Side-chain substitutions in an antibody Fv directed at the TFIID subunit 1 bromodomain

A surface that mixes flexible lysines with aromatic and aliphatic side chains poses a double problem: a binder must cover the nonpolar groups without stranding charges away from water. The site considered here, on the bromodomain of Caenorhabditis elegans transcription initiation factor TFIID subunit 1, is such a surface. All structures, and all judgements of whether a mutation helps or harms binding, come from computation rather than measurement.

Target sequence: YLLGEIVQKMKNIPKSALFHTRVDPKKIPAYYLKISDPMDLSIMEQKSKSQEYKSIDEFLKDAEKIYTNSVVFNGAESVYSLKAKEMFEMAEMLVKDQ

Starting Fv: VH: QVQLQESGAGLVKPSETLSLTCGVAGGSISGYYSSWIRQPPGKGLEWIGEILSTGDTNYNPSLKSRVTISVDTSKSQFSLKLSSVTAADTAVYYCARAQSIFLFYSALGYWGQGTLVTVSS VL: DIQMTQSPSILSASVGDRVTITCRASQSVEFFLAWYQQKPGKAPTLVIYDIHSLQSGVPSRFSGTESGTEFTLTISSLQPDDFATYYCQQYYSIPLTFGQGTKLEIK

Co-folded model of the target and the binder:
Amino acid sequence: YLLGEIVQKMKNIPKSALFHTRVDPKKIPAYYLKISDPMDLSIMEQKSKSQEYKSIDEFLKDAEKIYTNSVVFNGAESVYSLKAKEMFEMAEMLVKDQ
Amino acid sequence: QVQLQESGAGLVKPSETLSLTCGVAGGSISGYYSSWIRQPPGKGLEWIGEILSTGDTNYNPSLKSRVTISVDTSKSQFSLKLSSVTAADTAVYYCARAQSIFLFYSALGYWGQGTLVTVSS
Amino acid sequence: DIQMTQSPSILSASVGDRVTITCRASQSVEFFLAWYQQKPGKAPTLVIYDIHSLQSGVPSRFSGTESGTEFTLTISSLQPDDFATYYCQQYYSIPLTFGQGTKLEIK
């Protein structure tokens, strides 16, 4: 539930809405050809609520996956990847404050 | 170079169906959204709708009851039908293709030259 | 629907001037904001996408910036080829919408 609060703070970052739910396969079918292990904040929220995270490292690996998937799909200099990096860095900071 | 060209009748009678085709050369429509936009003479741009090469469509709600967009990937073409036209539908009609298939949402990177369609009795 | 409101409607300027054109969205458009240039009798052409990104082949004197839901197209040193009508467009939510246009004309 503390991890769930961190997910909510990540969702509140301006311009993060693309990462709130899964990439729609009808709108971007090519995404699932390039990305084998999708992740988004709705999955992280669900895993936090059901206590599926066995460590902080598992939580941070999911947050990082959102970023690394964006780098693979959009490129490292994409505005989407820069935002995902900001989200991941916030997660790292908030975990340390607990 | 991706090139788009509209074709179809330039004069349509009121209550009939406006029908246009966009041919795409020098590039692919597969994996891209393809769009129709119109511009009444001396006025701004209005998005009509879009189609993904799989057939999935999105339409402007203001036109949705009258619009059909279709695609033929084997001919590298997509089309617009607008039924029950009135003088208000007189405009230059543009076809356009999204800039990139790797982006979630994409600006319109490539446009046809436009074709004037006049609705007159 | 997201309304895009441009200002000014007409902008008079001289070659060499720095000019700015603004576009305000009625709600968030995330990164999904483009600028198009249209010359009389021609189709629009993409200038800026994703707020800041310069389309290939567009001169570096064009740039885009944002503040909240307000977006700005800047031409740092106006050239004769730049006199045209400019449209902003959001592509975040259906229907996709354009601003009403800004005509940039010679003073």
């Amino acid at each position: 539930y503390l991890l769930g609060e961190i997910v909510q703070k990540m969702k509140n970052i301006p311009k993060s809405a693309l990462f709130h739910t899964r990439v729609d396969p009808k709108k971007i079918p090519a995404y699932y050809l390039k990305i084998s292990d999708p992740m988004d904040l709705s999955i992280m929220e669900q895993k936090s609520k059901s206590q599926e995270y066995k460590s902080i490292d598992e939580f941070l690996k999911d947050a990082e996956k959102i970023y690394t998937n964006s780098v693979v799909f959009n490129g490292a200099e994409s505005v989407y990847s820069l935002k995902a990096k900001e989200m991941f860095e916030m997660a790292e900071m908030l975990v340390k404050d607990q | 170079q991706v090139q788009l060209q509209e074709s179809g009748a330039g004069l349509v009678k009121p209550s009939e169906t406006l029908s246009l085709t966009c041919g795409v050369a020098g590039g692919s429509i597969s994996g891209y959204y393809s769009s129709w936009i119109r511009q009444p003479p001396g006025k701004g741009l209005e998005w009509i709708g879009e189609i993904l090469s799989t057939g999935d469509t999105n339409y402007n709600p203001s036109l949705k009851s009258r619009v059909t967009i279709s695609v033929d990937t084997s001919k590298s073409q997509f089309s617009l039908k607008l039924s029950s036209v009135t003088a208000a539908d007189t405009a230059v009609y543009y076809c356009a293709r999204a800039q990139s298939i790797f982006l979630f949402y994409s600006a319109l990177g490539y446009w046809g030259q436009g074709t004037l369609v006049t609705v007159s009795s | 629907d997201i309304q895009m409101t441009q200002s000014p409607s007409i902008l008079s300027a001289s070659v060499g001037d720095r000019v700015t054109i603004t576009c305000r969205a009625s709600q968030s458009v995330e990164f999904f904001l483009a600028w198009y240039q249209q010359k009389p009798g021609k189709a629009p052409t993409l200038v800026i996408y994703d707020i800041h990104s310069l389309q290939s082949g567009v001169p570096s004197r064009f740039s885009g910036t944002e503040s909240g839901t307000e977006f700005t197209l800047t031409i740092s040193s106006l050239q004769p080829d730049d006199f045209a009508t400019y449209y902003c467009q959001q592509y975040y939510s259906i229907p996709l919408t354009f601003g009403q246009g800004t005509k940039l004309e010679i003073k």

Numbering is sequential along each chain. The prefixes H: and L: mark the binder's heavy and light chains, and unprefixed residues belong to the target. Each design is built on and compared with the reference, the best design up to that point, initially the starting Fv.

Once L:E30N/L:F31M is introduced, binding is expected to decrease sharply relative to the reference, which is retained. In the reference's CDR-L1, L:E30 lies against K15 and A17 and hydrogen-bonds to K15 through its own backbone, while L:F31 sits among K15, V79, Y80 and K83. The variant cannot be placed reliably on the target. Loss of the charge, the ring or both may be responsible.

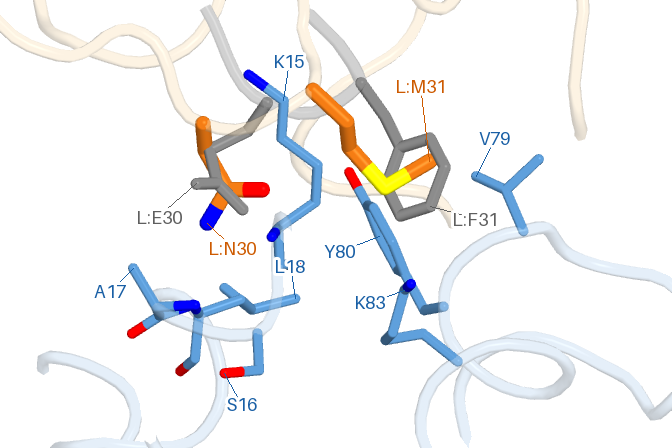
L:E30N/L:F31M near K15, A17, V79, Y80 and K83, with old side chains gray, new ones orange and target residues blue. Here and below, any dashes link polar atoms that lie close in one sampled model; the text follows the consensus of the predictions, so the two can differ.

Carrying H:F102R/H:F104P, the complex appears more stable in the model, and this design becomes the reference. In CDR-H3, H:F102 only grazes F73 and N74, and the arginine is similarly peripheral to I28 and N74. H:F104 rests on L18 and I28, whereas the proline merely brushes L18. The hydrogen bond from L:E30 to K15 also disappears, so the contacts do not explain the gain.

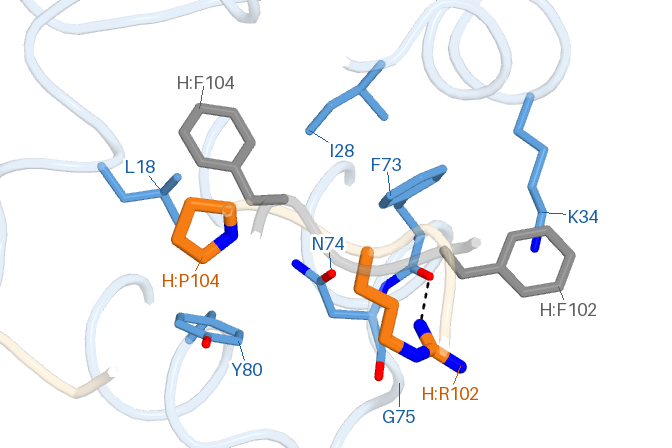
H:F102R/H:F104P with target residues including L18, I28, F73 and N74.

If the binder is given L:I51W, it is predicted to bind worse, and the mutation is dropped. This CDR-L2 position trades a marginal contact with K15 for one with V79, and the backbones of L:E30 and L:G68 gain hydrogen bonds to K15. Nothing there accounts for the decline, though the bulky indole may fit the loop poorly.

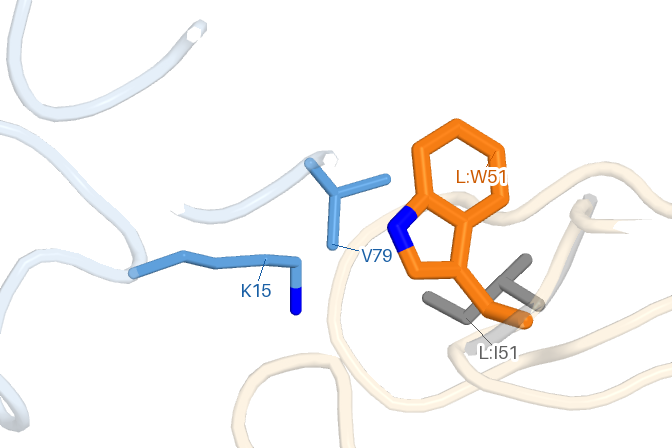
L:I51W with K15 and V79.

If the binder undergoes H:L103K/L:F31Y, its complex is expected to form less readily, so the reference stands. H:L103, in CDR-H3, meets the aliphatic cluster of L18, V23 and I28, while the lysine lies against Y80 instead. L:Y31 keeps the neighbours of the phenylalanine. Both mutations bring polar groups toward nonpolar surface, and either could carry a desolvation cost.

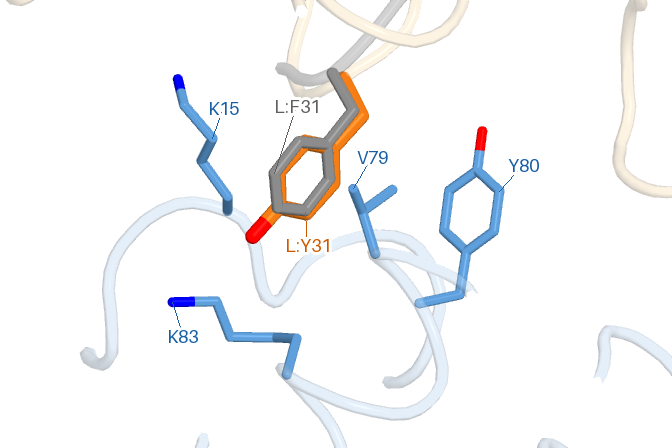
L:F31Y among K15, V79, Y80 and K83.

H:N58D seems to enhance predicted affinity and is carried forward. The CDR-H2 asparagine has no persistent target contact, but the aspartate forms a salt bridge with K27, a loop lysine. H:Y33 also gains a hydrogen bond to the K27 backbone. Because asparagine and aspartate are nearly the same shape, the added charge is the likely source of the benefit.

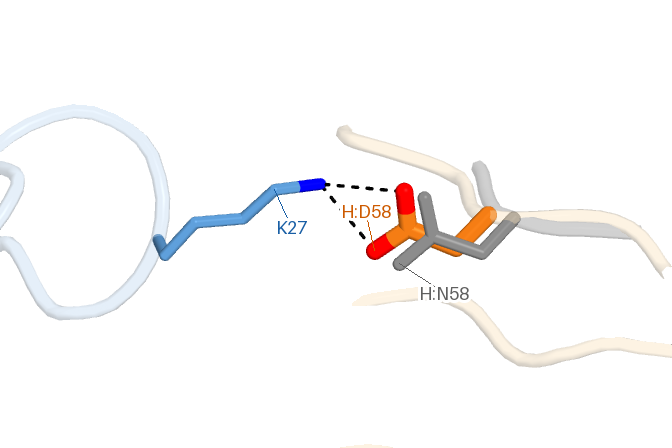
H:N58D beside K27.

With H:Y33N/H:L103I, binding is expected to increase, and both mutations enter the reference. In CDR-H1, H:N33 gives up the tyrosine's hydrogen bond to K27 and has no lasting contact. H:I103 leans on Y80 in place of L18, V23 and I28. Nearby, H:R102 leaves Y80 to lie against F73 and hydrogen-bond to its backbone, H:L52 meets K27, and H:D56 loses its contact and salt bridge with K26. The benefit may come from this wider rearrangement, since the earlier lysine also reaches Y80 in a less favored design.

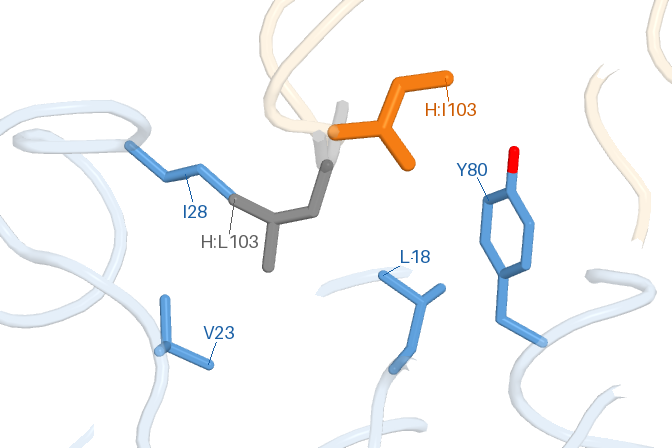
H:L103I with L18, V23, I28 and Y80.

Carrying H:T57P, the modelled complex appears less stable than the reference, and threonine is kept. H:T57 only skims K27 and the proline makes no sustained contact, while L:D50 gains one with V79. Proline may distort the stretch of CDR-H2 that presents the flanking H:D56 and H:D58 to K27, although the contacts show no such loss.

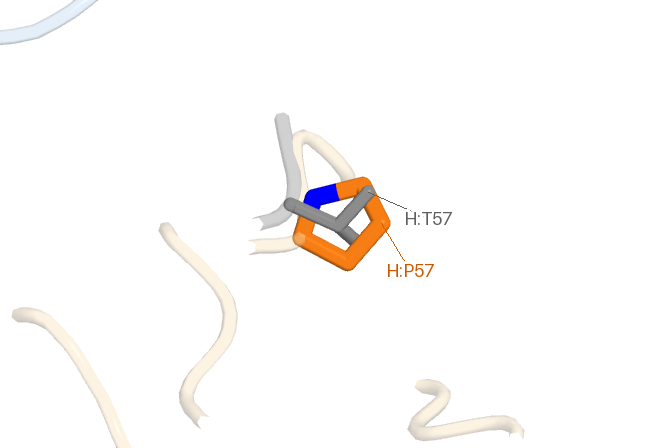
H:T57P, with no target residue close enough to be drawn.

Given L:F31Y/L:H52V, the binder is predicted to bind far worse, and neither mutation is kept. L:Y31 again contacts K15, V79, Y80 and K83. In CDR-L2, L:V52 just reaches V79, where the histidine has no regular partner. L:E30 loses its hydrogen bond to the S16 backbone, although H:D56 regains its salt bridge with K26 and L:D50 settles against Y80. A shift of CDR-L1 is plausible, but these changes hardly explain so large a decline.

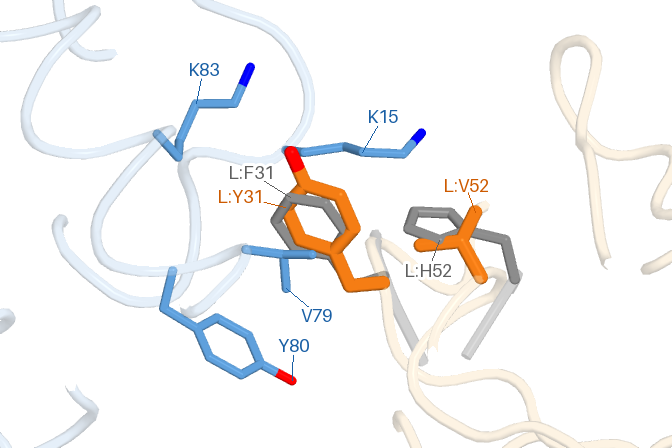
L:F31Y/L:H52V with K15, V79, Y80 and K83.

After L:E30Y/L:F31I, the complex is expected to form much less readily, leaving the reference unchanged. There, L:E30 contacts K15 and A17 and hydrogen-bonds to the backbone of S16 and A17, while L:F31 spans K15 and the helical residues V79, Y80 and K83. No dependable binding geometry emerges for the variant. Tyrosine presumably cannot mimic the carboxylate, nor isoleucine the flat ring, but this pair does not separate the two effects.

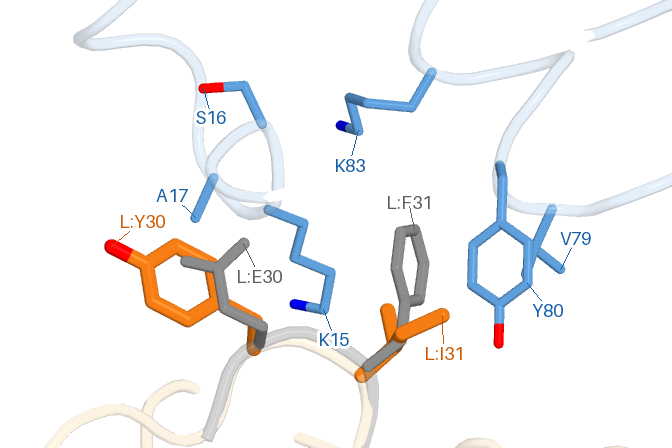
L:E30Y/L:F31I overlaid on the reference pose, with K15, S16, A17, V79, Y80 and K83.

H:I103L seems to diminish computed affinity, so isoleucine stays. Both isomers contact Y80, and the leucine design even restores the salt bridge between H:D56 and K26. This reversion isolates a preference for isoleucine in the present background. The contacts leave it unexplained, but branching at the beta carbon may hold CDR-H3 in a more suitable shape.

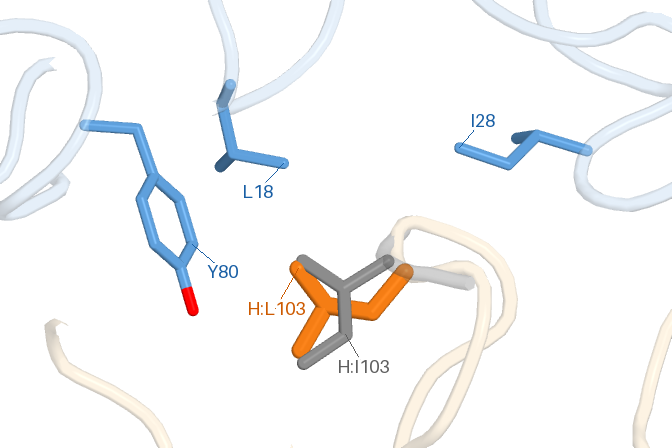
H:I103L with L18, I28 and Y80.

Once L:F31I is made alone, binding is expected to fall far below that of the reference, which stands. The phenylalanine's contacts with K15, V79, Y80 and K83 give way to a complex that cannot be modelled with confidence. Hydrophobicity alone thus appears insufficient. A flat ring probably reaches between the lysine stems and Y80 in a way that a short, branched side chain cannot.

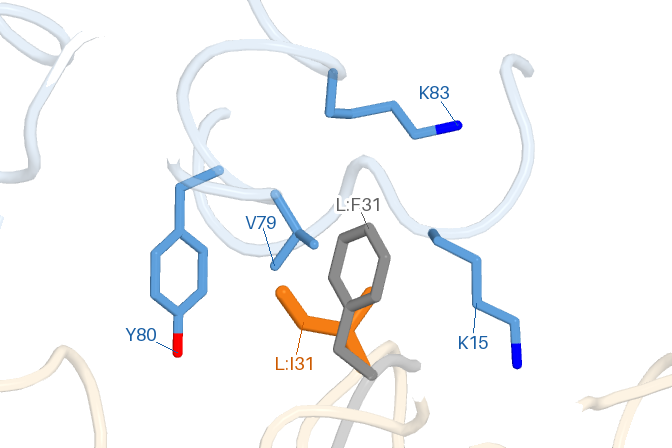
L:F31I among K15, V79, Y80 and K83.

Carrying L:F31Y/L:F32Q, the complex is computed to be less stable, and the pair is set aside. L:Y31 retains the same partners, but L:Q32 makes only glancing contact with Y80, whereas its CDR-L1 predecessor L:F32 covers both L18 and Y80. L:D50 loses its hydrogen bond to Y80 and gains contact with V79. Poorer enclosure of Y80 is a reasonable explanation, though either mutation may contribute.

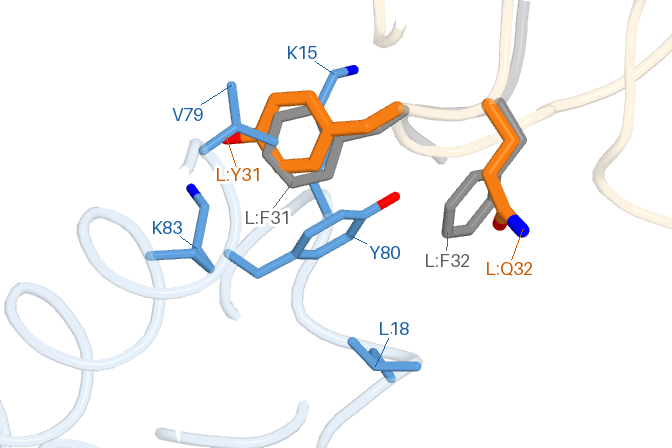
L:F31Y/L:F32Q with K15, L18, V79, Y80 and K83.

If the binder is given H:R102I/H:P104V, it is predicted to bind far worse, so the reference is retained. H:R102 lies along F73 and N74 and hydrogen-bonds to the F73 backbone, while isoleucine only brushes these residues, I28 and Y80. H:P104 by now rests against K27 and I28, whereas valine scarcely reaches I28. The H:D56 salt bridge to K27 and the L:F32 contact with L18 vanish, although H:I103 gains contact with L18 and L:D50 with Y80. Arginine's hydrogen bonding, proline's rigidity or both may help seat CDR-H3.

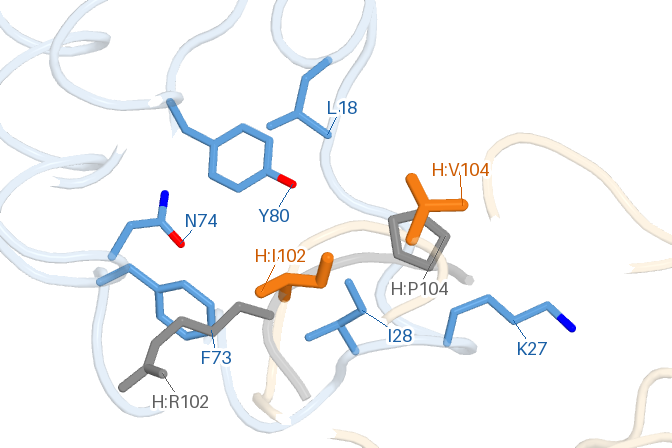
H:R102I/H:P104V with L18, K27, I28, F73, N74 and Y80.

If the binder undergoes H:I103S, its complex is expected to form less readily, and the mutation is not adopted. Serine replaces the isoleucine's close contact with Y80 by faint ones with I28 and Y80. H:R102 loses its hydrogen bond to F73 and L:F32 its contact with L18, while L:D50 meets V79. A small polar side chain probably fills this space too poorly to support its neighbours.

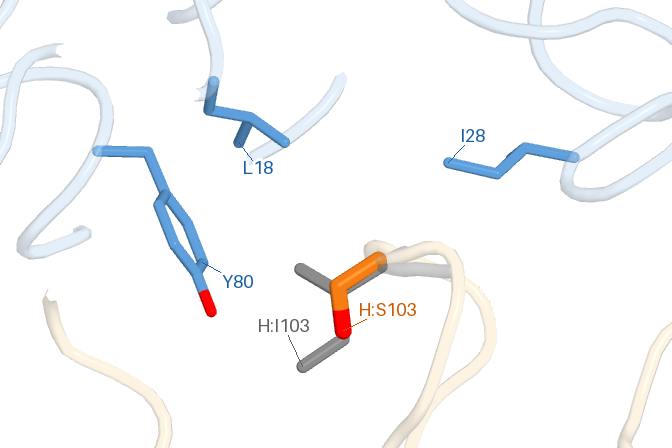
H:I103S with L18, I28 and Y80.

H:D58Q/L:F31D seems to diminish predicted affinity greatly, and the reference stands. Glutamine removes the charge that pairs with K27, and aspartate puts a carboxylate where a ring lies among K15, V79, Y80 and K83. The variant's placement is too uncertain to assign contacts. Earlier single mutations at these positions suggest that both changes could be costly.

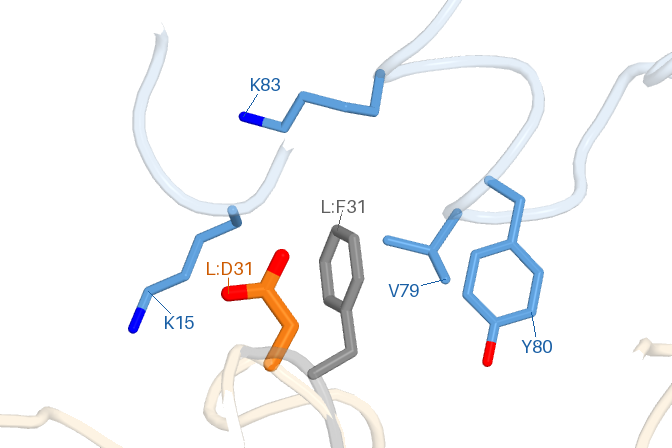
L:F31D among K15, V79, Y80 and K83.

The best design overall carries H:Y33N/H:N58D/H:F102R/H:L103I/H:F104P with an unchanged light chain. It is predicted to bind far better than the starting Fv, and its interface is modelled with confidence.

Final Fv: VH: QVQLQESGAGLVKPSETLSLTCGVAGGSISGYNSSWIRQPPGKGLEWIGEILSTGDTDYNPSLKSRVTISVDTSKSQFSLKLSSVTAADTAVYYCARAQSIRIPYSALGYWGQGTLVTVSS VL: DIQMTQSPSILSASVGDRVTITCRASQSVEFFLAWYQQKPGKAPTLVIYDIHSLQSGVPSRFSGTESGTEFTLTISSLQPDDFATYYCQQYYSIPLTFGQGTKLEIK

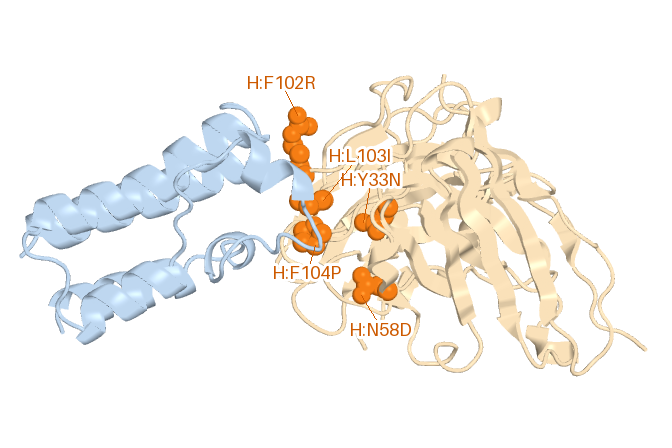
The whole final complex, with the target pale blue, the binder pale orange and side chains that differ from the start as orange spheres.

The predictions favor a binder that combines nonpolar contacts around Y80 with acidic partners for K15 and K27. In the light chain, the clearest preference is for phenylalanine at L:31. The favored arrangement also has aromatic L:F32 over L18 and Y80, L:E30 hydrogen-bonded to the S16 and A17 backbone, and L:D50 hydrogen-bonded to Y80. Framework L:E66 pairs with K15 and L:Y92 covers A17, although these two and L:D50 are never varied. In the heavy chain, the predictions favor aspartate at H:58, which joins H:D56 and H:L52 around K27, and isoleucine at H:103 against Y80. Arginine at H:102 and proline at H:104 are supported as a pair, facing F73 and N74 on one side and K27 and I28 on the other.

The predictions disfavor every design that replaces L:F31, as well as tryptophan at L:51, proline at H:57, and leucine or serine at H:103. They also caution against judging a mutation by one added contact, since several designs that gain a hydrogen bond or salt bridge are still expected to bind worse.